User: Which surface of TrmB, a transcriptional regulator from Pyrolobus fumarii, is this nanobody meant to cover?

Target: MGPVELAAIEIAAQRVKLPSGREITPLEALKFCYNLSETDIEILIVMLQGGKYDVETLANKLGLSKATINRSLNKLAAIGFVERERETRKTAGRPRYFYYIRDPANLLSKIQNDLDFCAKAFEEGIKNMLLSSLRKAVAKTNE

Starting nanobody: EVQLVESGGGLVQAGGSLRLSCVASGIDFSFQVLAWYRQPPGNERDWVATIFRRIKYYADSVKGRFTVSRDNAKNTLYLQMNSLEPEDTATYYCWDPSYKIWGQGTLVTVSS

Folding the sequences together gives this model.
């Protein structure tokens, strides 16, 4: 396994200890914040190795349907994790598309910023929920 | 408590096959990176294969001959070794890089 592949696997292997005492992988945060499936994350890990992939190559590599791969790639592209590129060489039939990660370092920065945003959004939502409950309880007491 | 236990090693003739198992306990297997390493007699441990769900990576020396797989229901990691060569003789270990835990190892001896 090359150095890039080893680094990606080491990142996926990291653990974070939660206040409950449970240890989880940081990849769980990606599932939660971006609504990614385990399949979406598998495709992302494959693509972090570098290179360009078409739907058929990914489907064969992972043993999944082309429909499943297309759905995942569309989601990953929509959230800005992967780029799509049309094949420039003309061939008979439908145009082929390739997917790739343009800049892994930039992607990591994006993920860090997005996770910070998600954490703050949930913190604020919980605070607002608790404040609403407290105001309702005080109003009841004052009648 | 995380624990890894390998089994399935033994003596086999060159050209033969073996299937190693590594049973994991105390971990959730569903989103776990697991690997096989081997240590030839008198040498350092060498990476053999890594698996993360459906994603599999192999050392060049074993590509096409070895297959890593797992059974999440049994919390078991497998290494199917085909077309074995005397150079494959080693103690084989499973490794969990998250918990930094090695198994005890299982000896594979490939005779000419």

Model: It is a mostly helical face, with adjoining loop and strand residues, though the starting nanobody has no reliable pose there. All structures and binding effects here are model predictions, not experimental findings. Numbering is sequential along each chain, and each variant is compared with the baseline, the best design so far.

User: What does tyrosine 57 to histidine do in the nanobody's CDR2?

Model: Predicted affinity is lower, so Tyr57 stays. Neither design docks convincingly, leaving no contacts to explain the difference.

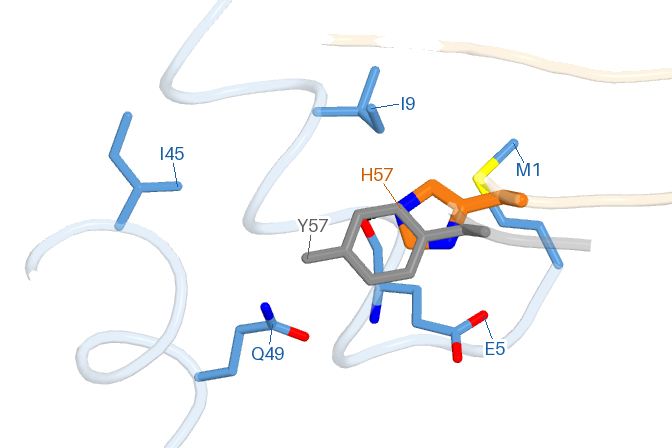
Tyrosine 57 to histidine, with the old side chain gray, the new one orange, and target residues including Ile9 and Gln49 blue. Only one of the repeated predictions is pictured each time, with dashes for its possible hydrogen bonds; some don't hold up in repeat predictions, and the text doesn't count them.

User: And arginine 54 to methionine, also in CDR2?

Model: This is expected to hurt, and Arg54 remains. The edit removes a positive charge, but both poses are too uncertain to reveal its role.

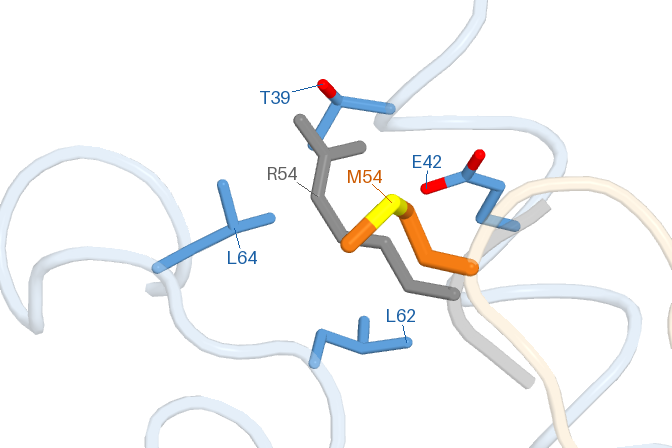
Arginine 54 to methionine, with target Glu42, Leu62 and Leu64.

User: What about glutamine 32 to alanine in CDR1?

Model: It is a predicted gain and becomes the baseline. A credible pose now appears, with Ala32 just grazing the target's Arg15. The smaller side chain may let the loop settle against the surface.

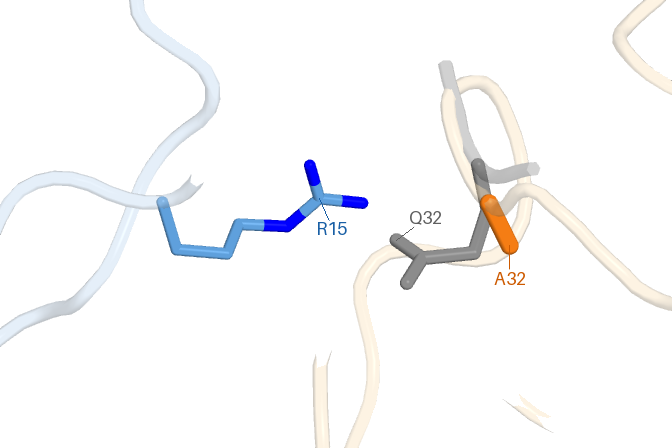
Glutamine 32 to alanine, with target Arg15.

User: How does tyrosine 57 to asparagine fare?

Model: It is predicted to be damaging and is dropped. Tyr57 lies against the target's Ile9 and Gln49, hydrogen bonding to the latter. With Asn57, perhaps too short to fill that space, the pose becomes uncertain.

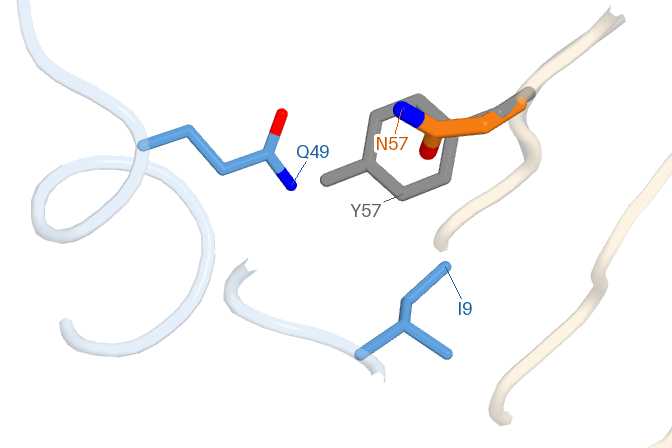
Tyrosine 57 to asparagine, with target Ile9 and Gln49.

User: And tyrosine 57 to phenylalanine?

Model: This is a predicted loss, so tyrosine stays. Phenylalanine keeps the ring yet yields no dependable pose, suggesting that the hydroxyl matters, possibly through its bond to the target's Gln49.

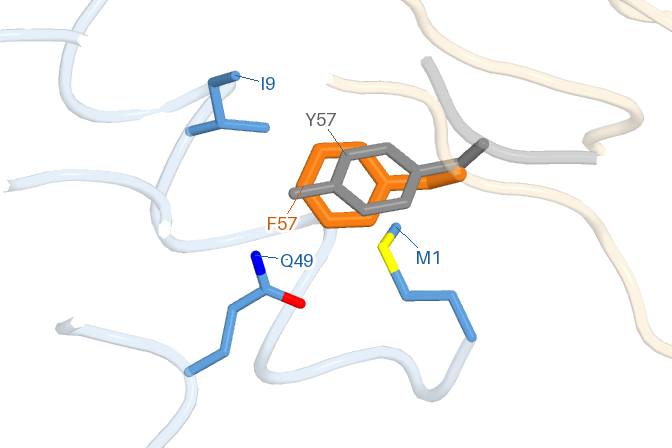
Tyrosine 57 to phenylalanine, with target Met1, Ile9 and Gln49.

User: What happens with arginine 53 to lysine in CDR2?

Model: Predicted affinity is much higher, making this the baseline. Arg53 forms salt bridges with the target's Glu38 and Glu42, while Lys53 touches both but bridges only Glu38. The nanobody's Phe31 also shifts from target Glu38 to Glu28 and Ile41. Better seating of CDR1 may explain the gain, even though its Asp28 now approaches the like-charged target Glu28.

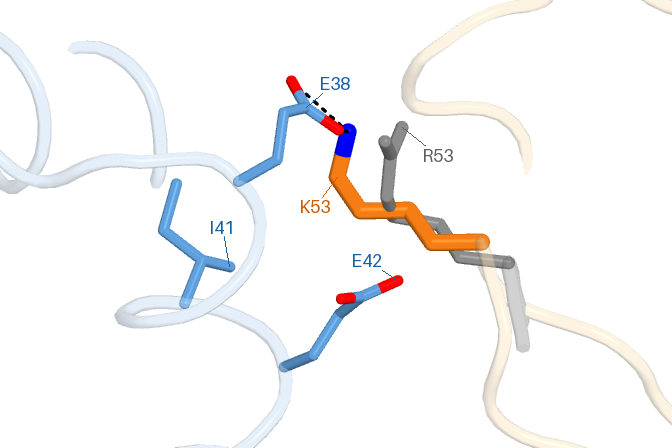
Arginine 53 to lysine, with target Glu38, Ile41 and Glu42.

User: And its neighbor, isoleucine 55 to valine?

Model: It is predicted to be tolerated, with about equal affinity, and the baseline stands. The shorter Val55 keeps the target's Glu42 and Val46 but loses Ile45. Other changes may cancel out: the nanobody's Asp28 gains a salt bridge to target Arg22, while its Phe31 loses a backbone hydrogen bond to target Arg15.

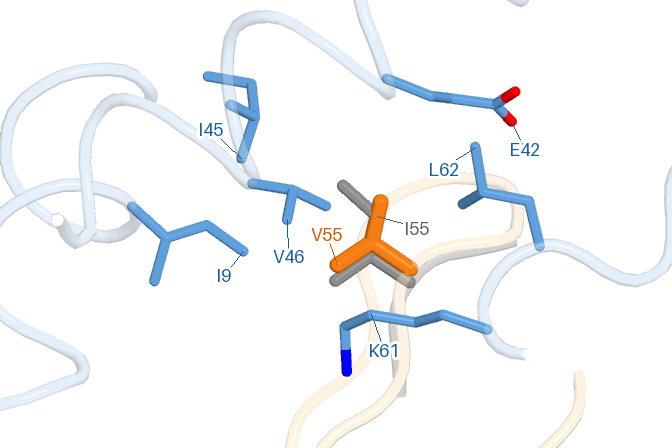
Isoleucine 55 to valine, with target Glu42, Ile45 and Val46.

User: What does phenylalanine 52 to asparagine do in CDR2?

Model: It is predicted to destabilize the complex severely, so Phe52 stays. The ring rests on a hydrophobic patch formed by the target's Ala12, Leu27, Ile41 and Ile45. Small, polar asparagine is probably a poor match, and no reliable pose remains.

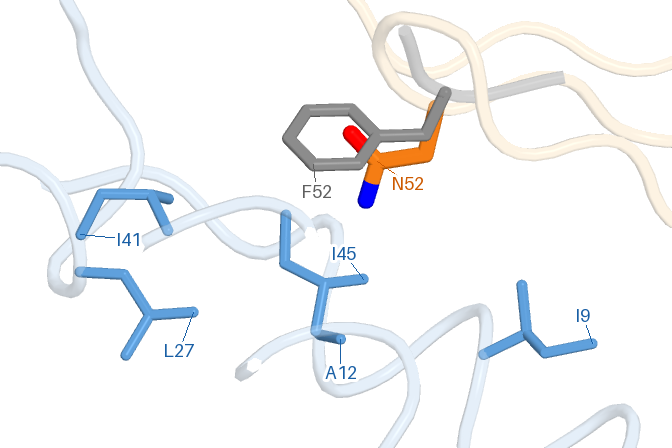
Phenylalanine 52 to asparagine, with target Ala12, Leu27, Ile41 and Ile45.

User: How about arginine 54 to valine?

Model: A large predicted loss rules it out. Arg54 reaches the target's Leu62 and Leu64 and holds Glu42 through a salt bridge and a backbone hydrogen bond. Valine leaves the pose uncertain. Like methionine, it is uncharged, which suggests that the positive charge matters.

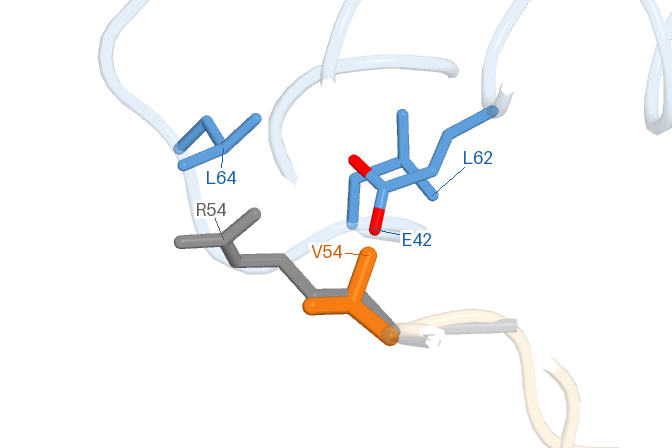
Arginine 54 to valine, laid onto the baseline's pose, with target Glu42, Leu62 and Leu64.

User: What does tyrosine 57 to phenylalanine do on this baseline?

Model: Predicted affinity is far lower, and Tyr57 is kept. Here tyrosine touches the target's Lys61 as well as Ile9 and Gln49, still hydrogen bonding to Gln49. Without the hydroxyl, the model again cannot place the nanobody with confidence.

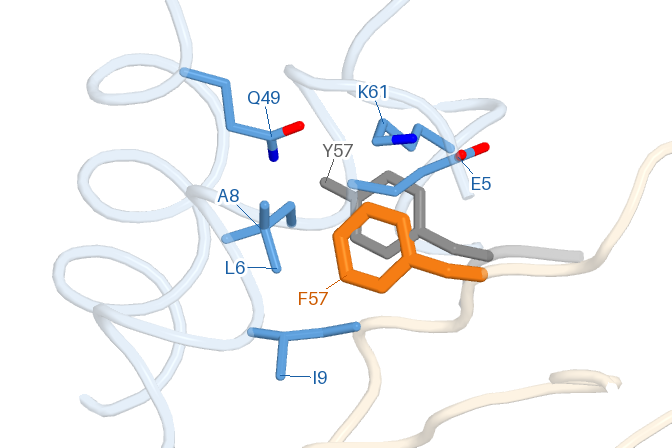
Tyrosine 57 to phenylalanine, with target Ile9, Gln49 and Lys61.

User: And serine 98 to tryptophan in CDR3?

Model: That is expected to hurt, so serine remains. Ser98 hydrogen bonds to the target's Arg15 and the backbone of Ala13. Trp98 gives up those bonds for one to Glu23, resting against Gln14 and Arg15. Its bulk may shift the nanobody, whose Phe31 and Phe52 both leave target Ile41.

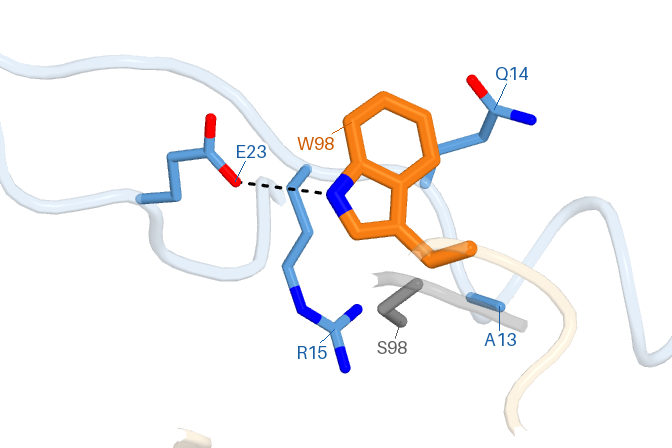
Serine 98 to tryptophan, with target Ala13, Gln14, Arg15 and Glu23.

User: What about phenylalanine 31 to tryptophan in CDR1?

Model: This is predicted to be advantageous and is carried forward. Trp31 retains the backbone hydrogen bond to the target's Arg15 and the packing against Thr25, Leu27, Glu28 and Ile41, while also reaching Lys31. The broader ring's coverage may outweigh the contacts lost by the nanobody's Phe52 with target Ile41 and its Ser98 with target Arg15.

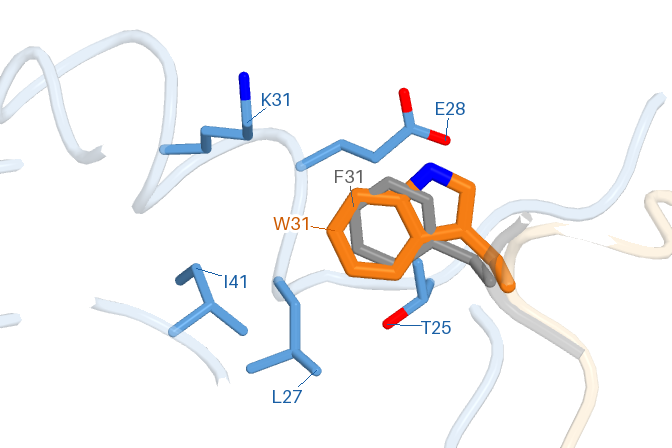
Phenylalanine 31 to tryptophan, with target Thr25, Leu27, Glu28, Lys31 and Ile41.

User: How does lysine 53 to phenylalanine fare?

Model: Predicted affinity falls, and Lys53 stays. Phe53 still touches the target's Glu38 and Glu42 and adds Ile41, but cannot form the salt bridge to Glu38. Extra packing seems a poor trade for charge pairing here.

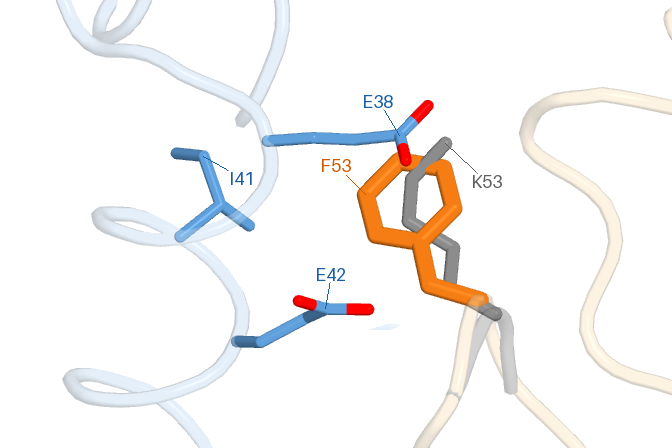
Lysine 53 to phenylalanine, with target Glu38, Ile41 and Glu42.

User: And isoleucine 55 to valine with Trp31 present?

Model: Now it is predicted to stabilize the complex and joins the baseline. Val55 again keeps the target's Glu42 and Val46 and releases Ile45, but this time the nanobody's Phe52 regains target Ile41. A smaller neighbor may let that ring settle, an effect that seems to depend on the surrounding sequence.

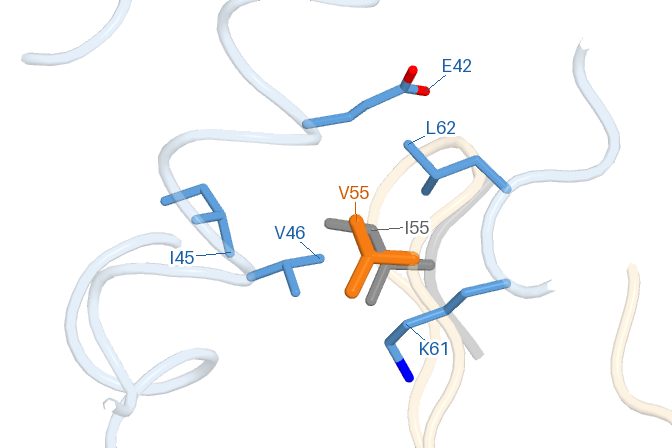
Isoleucine 55 to valine, with target Glu42, Ile45, Val46 and Leu62.

User: What happens with phenylalanine 52 to methionine?

Model: It is expected to hurt badly and is discarded. Met52 holds only the target's Ile45, losing Ala12, Leu27 and Ile41. Hydrophobicity alone appears insufficient, as a flexible chain covers less of this patch than a flat ring.

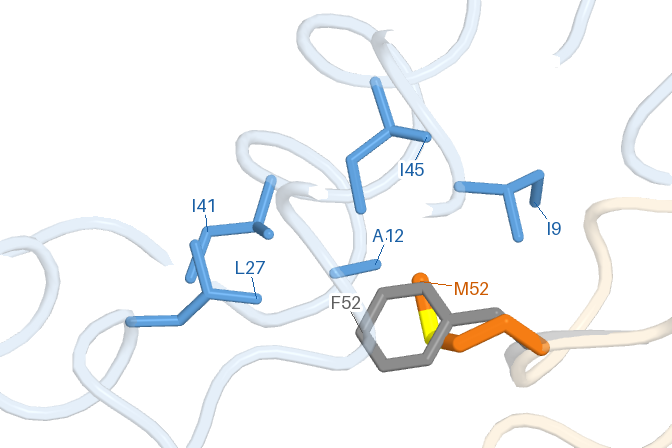
Phenylalanine 52 to methionine, with target Ala12, Leu27, Ile41 and Ile45.

User: And valine 33 to tryptophan in CDR1?

Model: The result is a predicted loss, so Val33 remains. Trp33 keeps valine's contacts with the target's Ile9, Ala12 and Ala13 and adds Ile45. However, the nanobody's Phe52 loses Ala12, suggesting that the two rings crowd each other.

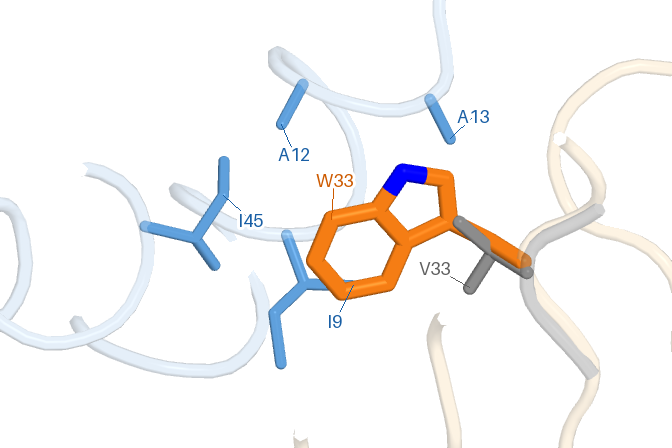
Valine 33 to tryptophan, with target Ile9, Ala12, Ala13 and Ile45.

User: How about phenylalanine 52 to glutamine?

Model: Predicted affinity drops sharply, and Phe52 stays. Of the target's hydrophobic patch, Gln52 touches only Ile45, and the nanobody's Trp31 loses its backbone hydrogen bond to target Arg15. The ring at 52 may therefore help position CDR1 too.

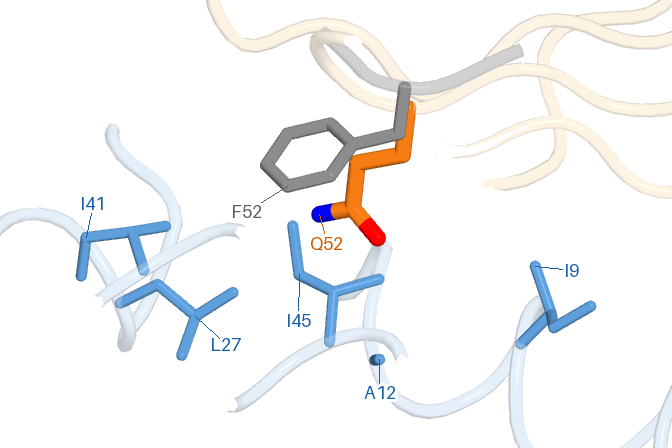
Phenylalanine 52 to glutamine, with target Ala12, Leu27, Ile41 and Ile45.

User: And lysine 53 to asparagine?

Model: It is predicted to be very damaging, so lysine is retained. Asn53 hydrogen bonds to the target's Glu38 and Glu42, but the salt bridge disappears and the nanobody's Phe52 leaves target Leu27. Neutral hydrogen bonds apparently cannot replace the charge.

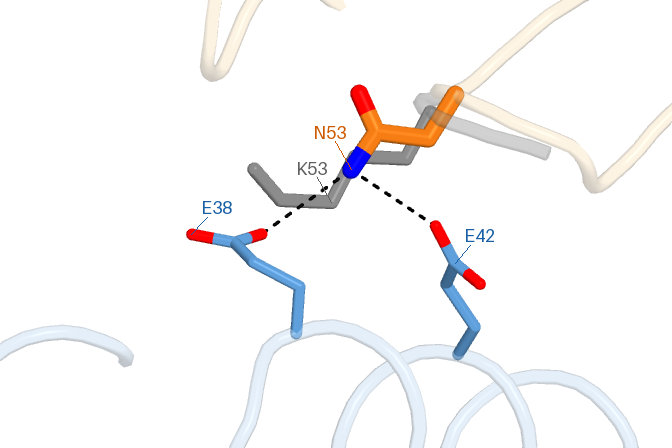
Lysine 53 to asparagine, with target Glu38 and Glu42.

User: Which design is best overall?

Model: It combines glutamine 32 to alanine, arginine 53 to lysine, phenylalanine 31 to tryptophan and isoleucine 55 to valine. Its predicted affinity is far higher than the starting design's, and its interface is modelled with confidence.

Final nanobody: EVQLVESGGGLVQAGGSLRLSCVASGIDFSWAVLAWYRQPPGNERDWVATIFKRVKYYADSVKGRFTVSRDNAKNTLYLQMNSLEPEDTATYYCWDPSYKIWGQGTLVTVSS

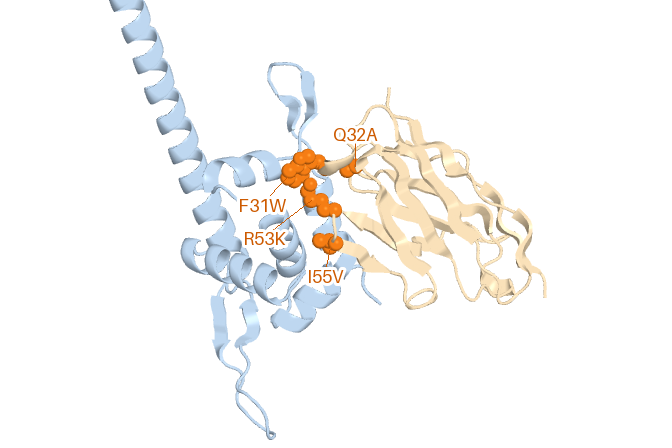
The whole final complex, with the target pale blue, the nanobody pale orange and the side chains that differ from the start as orange spheres.

User: What does this target want from a binder?

Model: The predictions favor aromatic packing beside positive charges. The nanobody's Phe52 covers the target's Ala12, Leu27, Ile41 and Ile45, while Trp31 spreads over target Thr25, Leu27, Glu28 and Lys31. Lysine at 53 pairs with target Glu38, and arginine at 54 with Glu42. Position 57 prefers tyrosine, against target Ile9, Gln49 and Lys61, although the final model lacks the hydrogen bond to Gln49, leaving the hydroxyl's role uncertain.

Around these anchors, the predictions favor compact nanobody residues: Ala32, Val33, Ser98 and, in the final context, Val55. They argue against losing the ring at 52, removing the charge at 53 or 54, replacing Tyr57, or placing tryptophan at 33 or 98, where new contacts come at the expense of existing ones.